Fitting a nanobody to thiamine-phosphate synthase

The surface this nanobody covers on thiamine-phosphate synthase from Chloroflexota is mostly loop, with helices along its edge. The loop presents phenylalanine, prolines and isoleucine alongside arginines, while the helices add lysines, a glutamine and an aspartate. Nothing here has been tested at the bench: the structures and all changes in binding are computed.

The target sequence, possibly one domain of the enzyme: MKIQGIYLIIDPTLTNNRSIFDIASWALSGGVSVIQYRDKISDRSEFLENSFQLKEICDSAEIPFIVNDAVDVALLTNSYGVHLGQSDLPIDYARQILSSDQIVGLSNDGMEQAKESEHKGSDYVAVGAVFPTRSLGKSSRIPVGLKKLEQIVNRMLIPVVAIGGISEDNLYDVRKTGVASACIVSDITLSESPENKVKNLRKIWFDY

The starting nanobody: EVQLVESGGGLVQAGGSLRLSCVASGIGFSLDDMAWYRQPPGNERDWVATIVRSSILYADSVKGRFTVSRDNAKNTLYLQMNSLEPEDTATYYCWDIYDEIWGQGTLVTVSS

Residues are numbered sequentially along each chain, without an antibody numbering scheme. At the outset, the binder's CDR2 lies across the target's F131, P132 and P143, with salt bridges from binder R53 to target D173 and from framework D60 to target R134. CDR1 and CDR3 meet the target around L146 to Q151. Each variant makes one or more swaps in the current lead, the best design so far, and is compared with it.

The first variant, T50V in CDR2, is predicted to be tolerated, scoring level with the starting design. Threonine touches the target's P132 and P143 and hydrogen-bonds to the backbone of R141. Valine, similar in shape but without the hydroxyl, keeps only P132. That hydrogen bond seems dispensable, but with nothing gained, T50 stays.

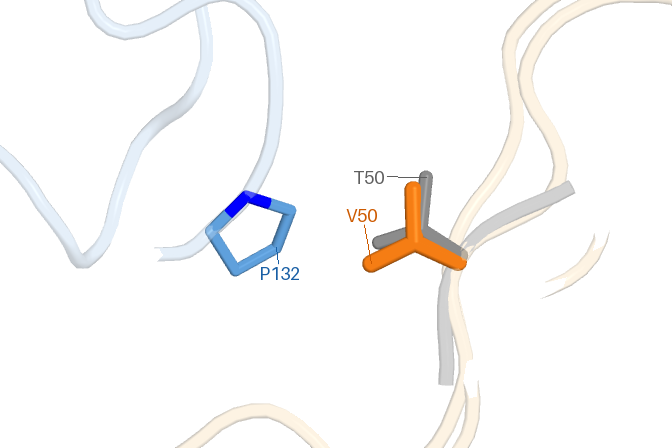
T50V beside target P132, with the old binder laid onto the new pose, the old side chain gray, the new one orange and the target's residues blue. These views use one predicted model apiece and draw its polar contacts as dashes; the description keeps to bonds found in a majority of the models.

I97Y in CDR3 scores far below the current lead. The isoleucine only grazes the target's I142, P143, V144 and K148, and with tyrosine the complex has no reliable predicted arrangement. A light contact need not mean spare room, and the larger ring may simply not fit.

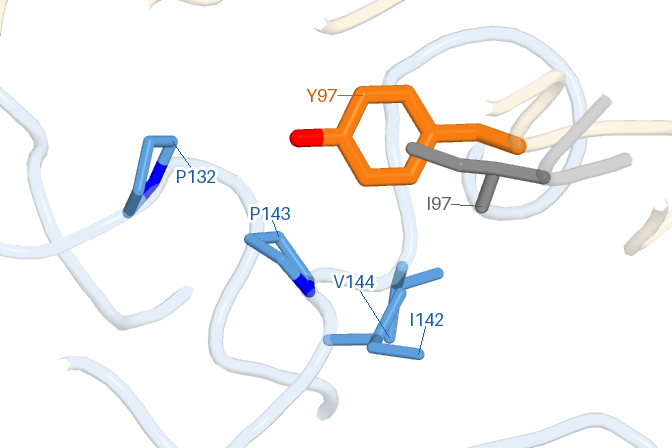
I97Y with the target's P132, I142, P143 and V144.

R53K in CDR2 makes a much poorer predicted binder. Arginine rests against the target's L146 while pairing with D173, and the lysine variant cannot be placed on the target with confidence. Both are positive, so arginine's longer reach and flat, hydrogen-bonding tip are probably what matter.

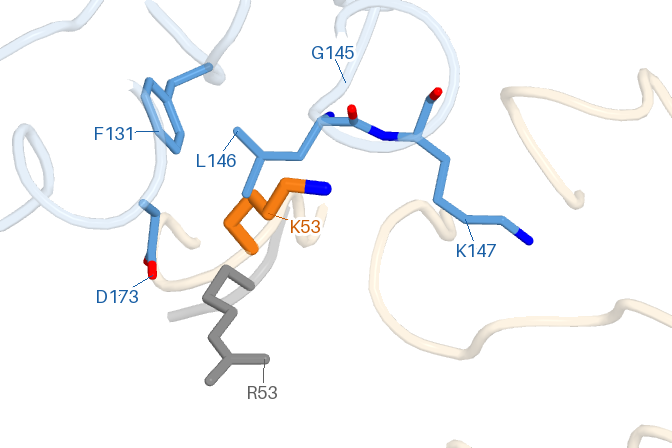
R53K laid onto the earlier design's pose, near target F131, L146 and D173.

The pair F29V/Y98E is predicted to be severely damaging. F29 in CDR1 has no consistent contact with the target, whereas Y98 in CDR3 lies against its K147, K148 and Q151. The variant's binding mode is uncertain. Glutamate might suit those lysines by charge, but it gives up the ring's broad surface, and valine could unsettle CDR1. Either swap may be responsible.

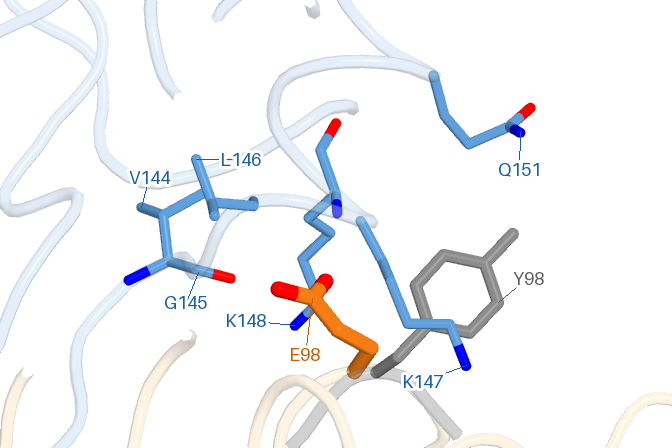
Y98E laid onto the earlier design's pose, by target K147, K148 and Q151.

With V52P in CDR2, the design falls far below the current lead. Valine nestles among the target's F131, P132, P143, G145 and L146, and proline leaves no dependable pose. Although similar in size, proline constrains the backbone and lacks an amide hydrogen, which could distort the binder's loop.

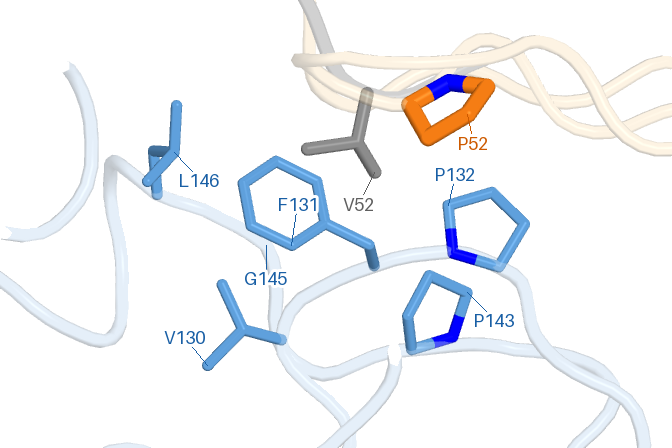
V52P laid onto the earlier design's pose, among target F131, P132, P143, G145 and L146.

V52W is also a far poorer predicted binder, again without a convincing fit to the target. Tryptophan is hydrophobic but probably too large for the hollow valine fills. Taken with proline, it suggests a site that needs both a compact side chain and an ordinary backbone.

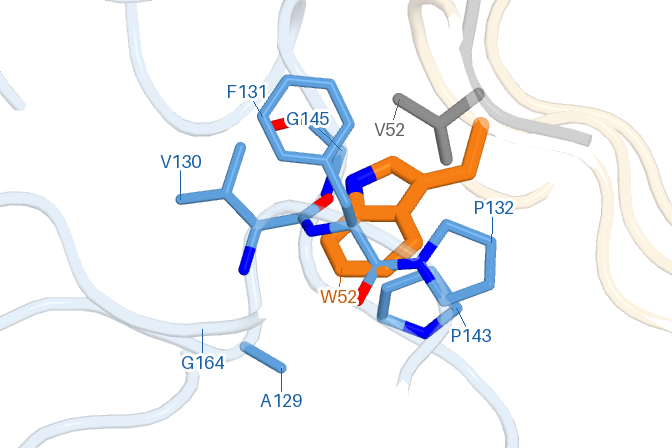
V52W laid onto the earlier design's pose, near target V130, F131, P132 and P143.

S30D in CDR1 scores above the starting design and becomes the current lead. Serine only brushes the target's K147, while aspartate forms a salt bridge with it. A negative charge placed beside a lysine is a plausible source of the gain.

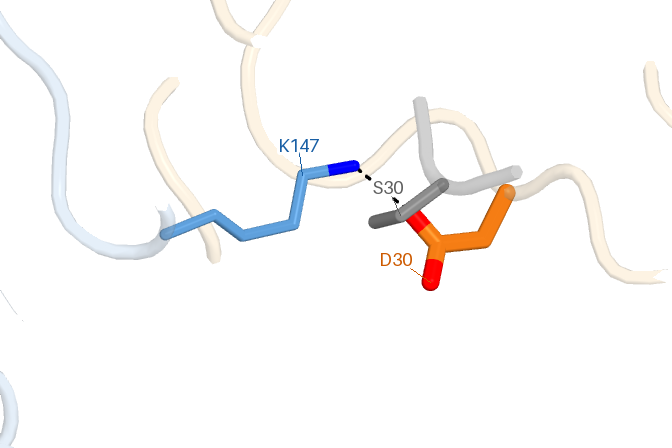
S30D next to the target's K147.

D32T/Y98F is predicted to be advantageous, and both swaps carry forward. D32 in CDR1 has no lasting contact, but threonine settles against the target's L146 and K147. Phenylalanine keeps tyrosine's contacts with target K147, K148 and Q151, minus a hydrogen bond to Q151. Elsewhere, binder I97 now packs against target I142, and binder E100 loses its salt bridge to target K148. Added nonpolar contact may outweigh the lost polar bonds, though this variant cannot say which swap helps.

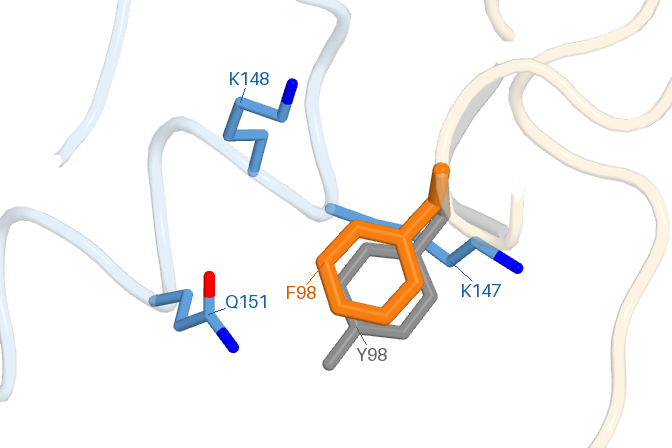
Y98F against the target's K147, K148 and Q151.

D33E in CDR1 gives a better predicted binder and takes over as the current lead. Like aspartate, glutamate touches the target's G145 and K147 and hydrogen-bonds to the backbone of L146 and K147. Binder S55 gains target P132, while binder T32 eases away from L146 and K147, and binder V52 from G145. The contacts offer no clear explanation. Perhaps the longer side chain reaches the same backbone with less strain.

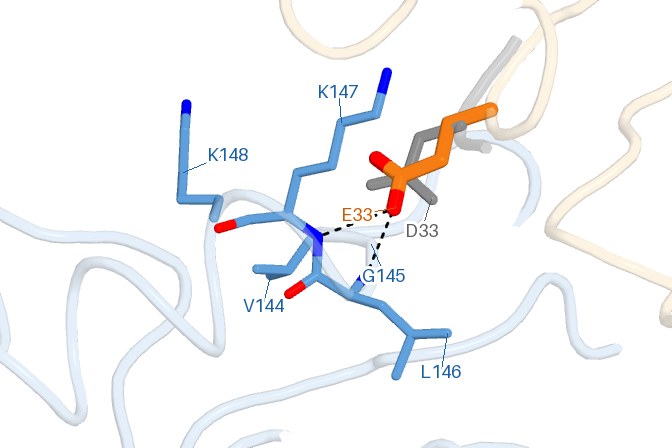
D33E beside the target's V144 through K148.

L57D in CDR2 scores below the current lead. Leucine lies along the target's P132, T133 and R134, whereas aspartate scarcely reaches P132 and forms no salt bridge with R134. The binder shifts, gaining some contacts but losing those from its W47 and T50 to target R141. This spot appears to want nonpolar surface, despite the nearby arginine.

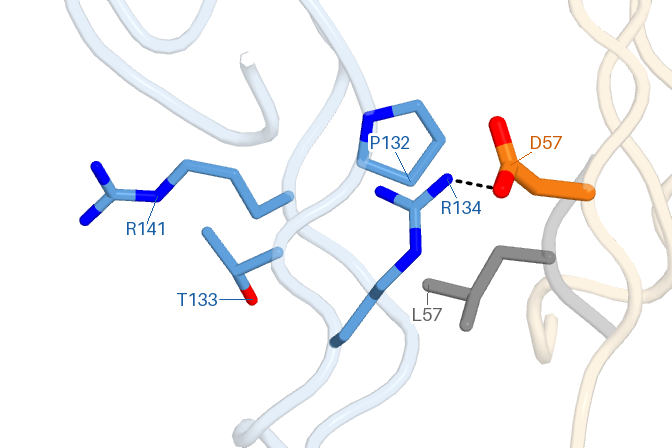
L57D with the target's P132, T133, R134 and R141.

A poorer predicted binder also results from S55K in CDR2. In the current lead, serine touches the target's F131 and P132 and hydrogen-bonds to N170. Lysine keeps the packing but drops the bond, suggesting that a short hydroxyl side chain suits this corner better than a long, charged one.

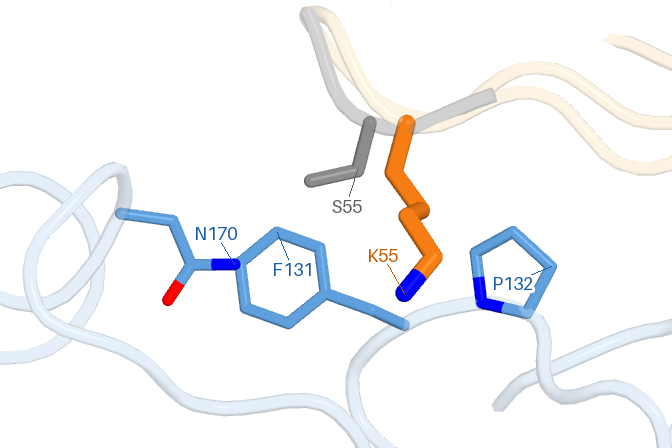
S55K near the target's F131, P132 and N170.

T50Y is predicted to be damaging. Tyrosine keeps threonine's contacts with the target's P132 and P143 but loses the hydrogen bond to R141. The binder also moves, taking its V52 off target P132 and its S55 off F131. Since valine gave up the same bond without penalty, bulk is the likelier problem.

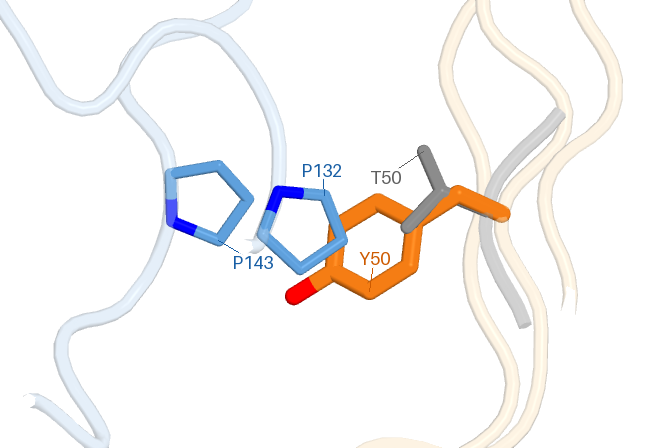
T50Y by target P132 and P143, with the old binder laid onto the new pose.

Y58L in CDR2 scores about the same as the current lead and is not kept. This position hydrogen-bonds to the target's R134 through its own backbone, which leucine does just as tyrosine did. The ring seems to add little.

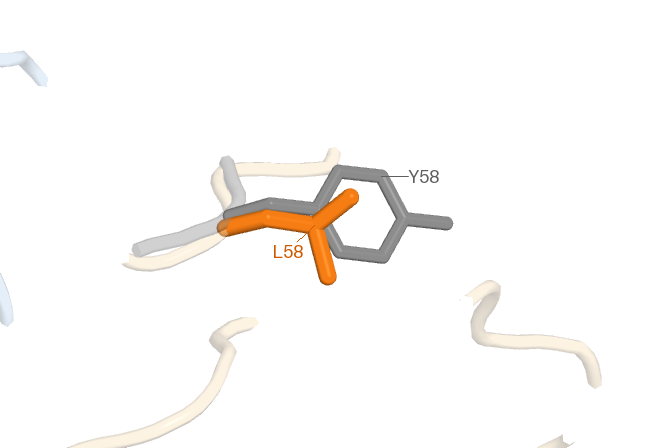
Y58L, with no target residue close enough to be drawn.

L57I comes in below the current lead. Isoleucine holds on to the target's P132 and R134 but loses T133, and binder K63 ends up near the similarly charged R134. Hydrophobicity alone seems insufficient, since moving the side chain's branch point changes how it meets the loop.

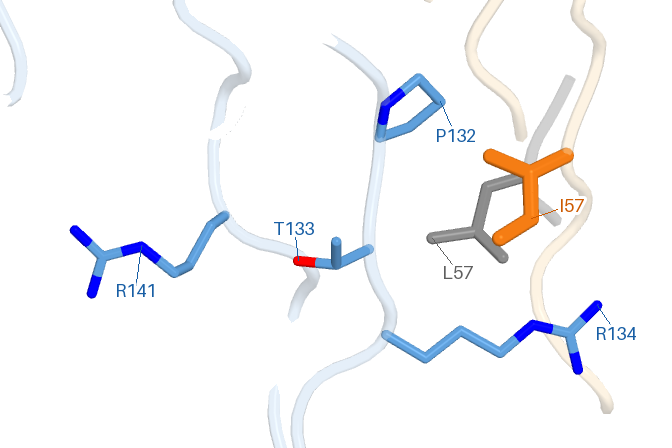
L57I with the target's P132, T133, R134 and R141.

Together, S55T/Y58F make a poorer predicted binder. Threonine touches the target's F131 and N170 but lacks serine's hydrogen bond to N170 and its contact with P132. F58 loses the backbone bond to target R134, and the binder shifts, breaking its contacts with target R141. The lost N170 bond echoes S55K, but the two swaps cannot be separated.

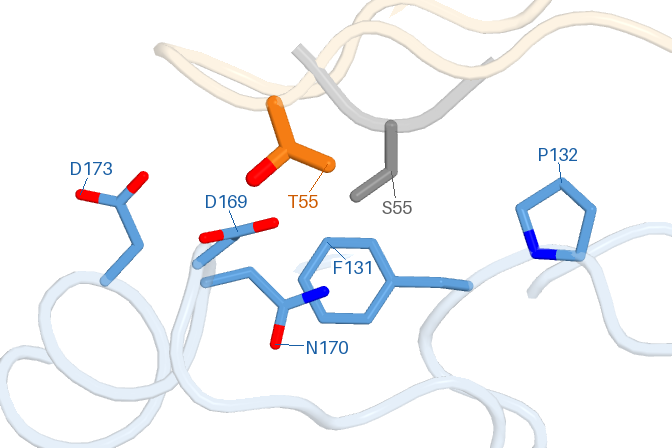
S55T near the target's F131, P132, N170 and D173.

T32D, which restores the original residue, scores above the current lead and replaces it. Threonine by now only skims the target's K147, and aspartate makes no persistent contact, so direct contacts do not explain the gain. Longer-range attraction to the target's lysines is one possibility. The result also hints that Y98F was the useful half of the earlier pair, though position 33 has changed since.

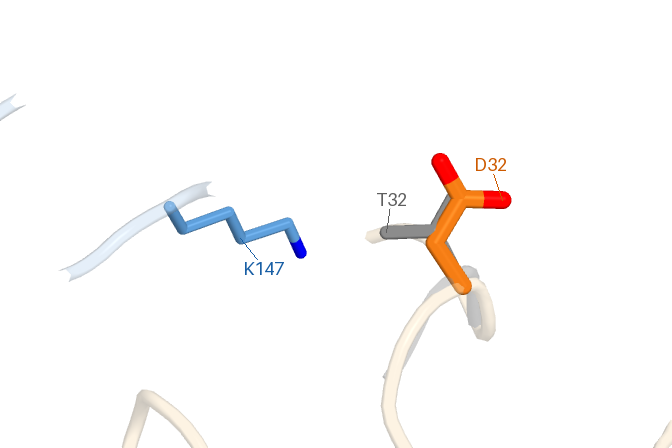
T32D near the target's K147.

For L57H, the predicted effect is damaging. Histidine touches the target's F131 and P132 but gives up leucine's T133 and R134, and the binder shifts, pulling its T50 from target R141 and P143. Aspartate, isoleucine and histidine all lose T133, which suggests that leucine's shape matches this stretch especially well.

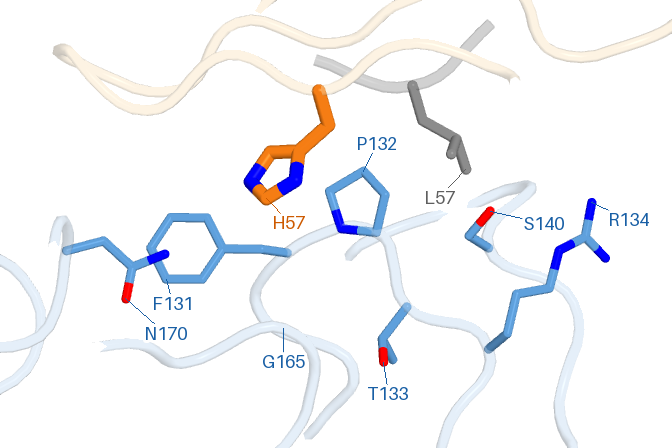
L57H among the target's F131, P132, T133 and R134.

Y58W/F98W scores far below the current lead. W58 keeps the backbone bond to the target's R134, and W98 meets target K147, K148 and Q151 as phenylalanine did. These unchanged contacts leave the drop unexplained. Either large ring could introduce strain, and neither is tested alone.

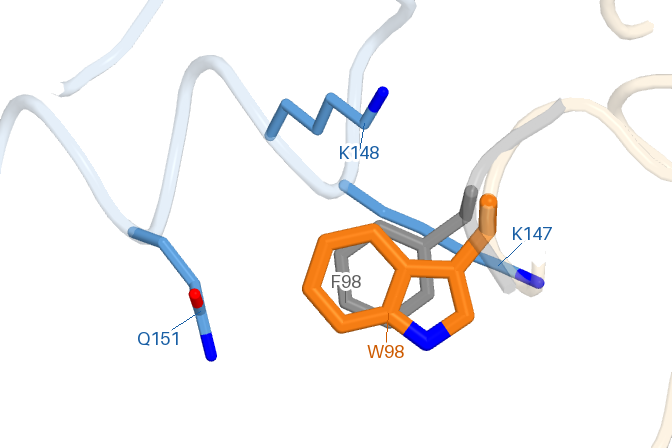
F98W against the target's K147, K148 and Q151.

The best design overall carries S30D/D33E/Y98F. It is a far better predicted binder than the starting nanobody, with a confidently modelled interface.

Its sequence: EVQLVESGGGLVQAGGSLRLSCVASGIGFDLDEMAWYRQPPGNERDWVATIVRSSILYADSVKGRFTVSRDNAKNTLYLQMNSLEPEDTATYYCWDIFDEIWGQGTLVTVSS

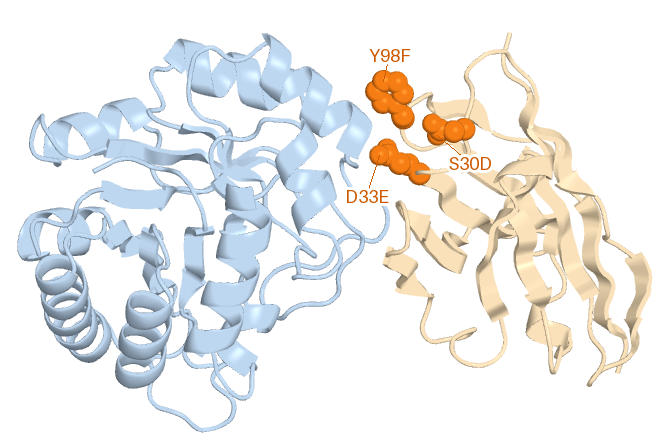
The final complex, with the target pale blue, the binder pale orange and the side chains that differ from the start as orange spheres.

Around the target's K147, the predictions favor an acidic CDR1: binder D30 for the salt bridge, E33 for hydrogen bonds to the backbone of L146 and K147, and aspartate over threonine at 32 once E33 is present. Beside these, the best design lays F98 across the target's K147, K148 and Q151. Variants with glutamate or tryptophan there fare badly, though each carries a second swap.

Along the target's loop, the predictions favor a close fit of modest side chains: threonine or valine at binder position 50, valine at 52, leucine at 57 and isoleucine at 97. The binder's R53 should keep its salt bridge to target D173, and S55 its hydrogen bond to N170. Position 58 works through its backbone and accepts leucine. Framework Y37, W47 and D60 meet the target's I142, R141 and R134, but go untested.

The modelled results argue against large rings at binder positions 50, 52 and 97, proline at 52, lysine at 53 or 55, and even a close substitute for L57.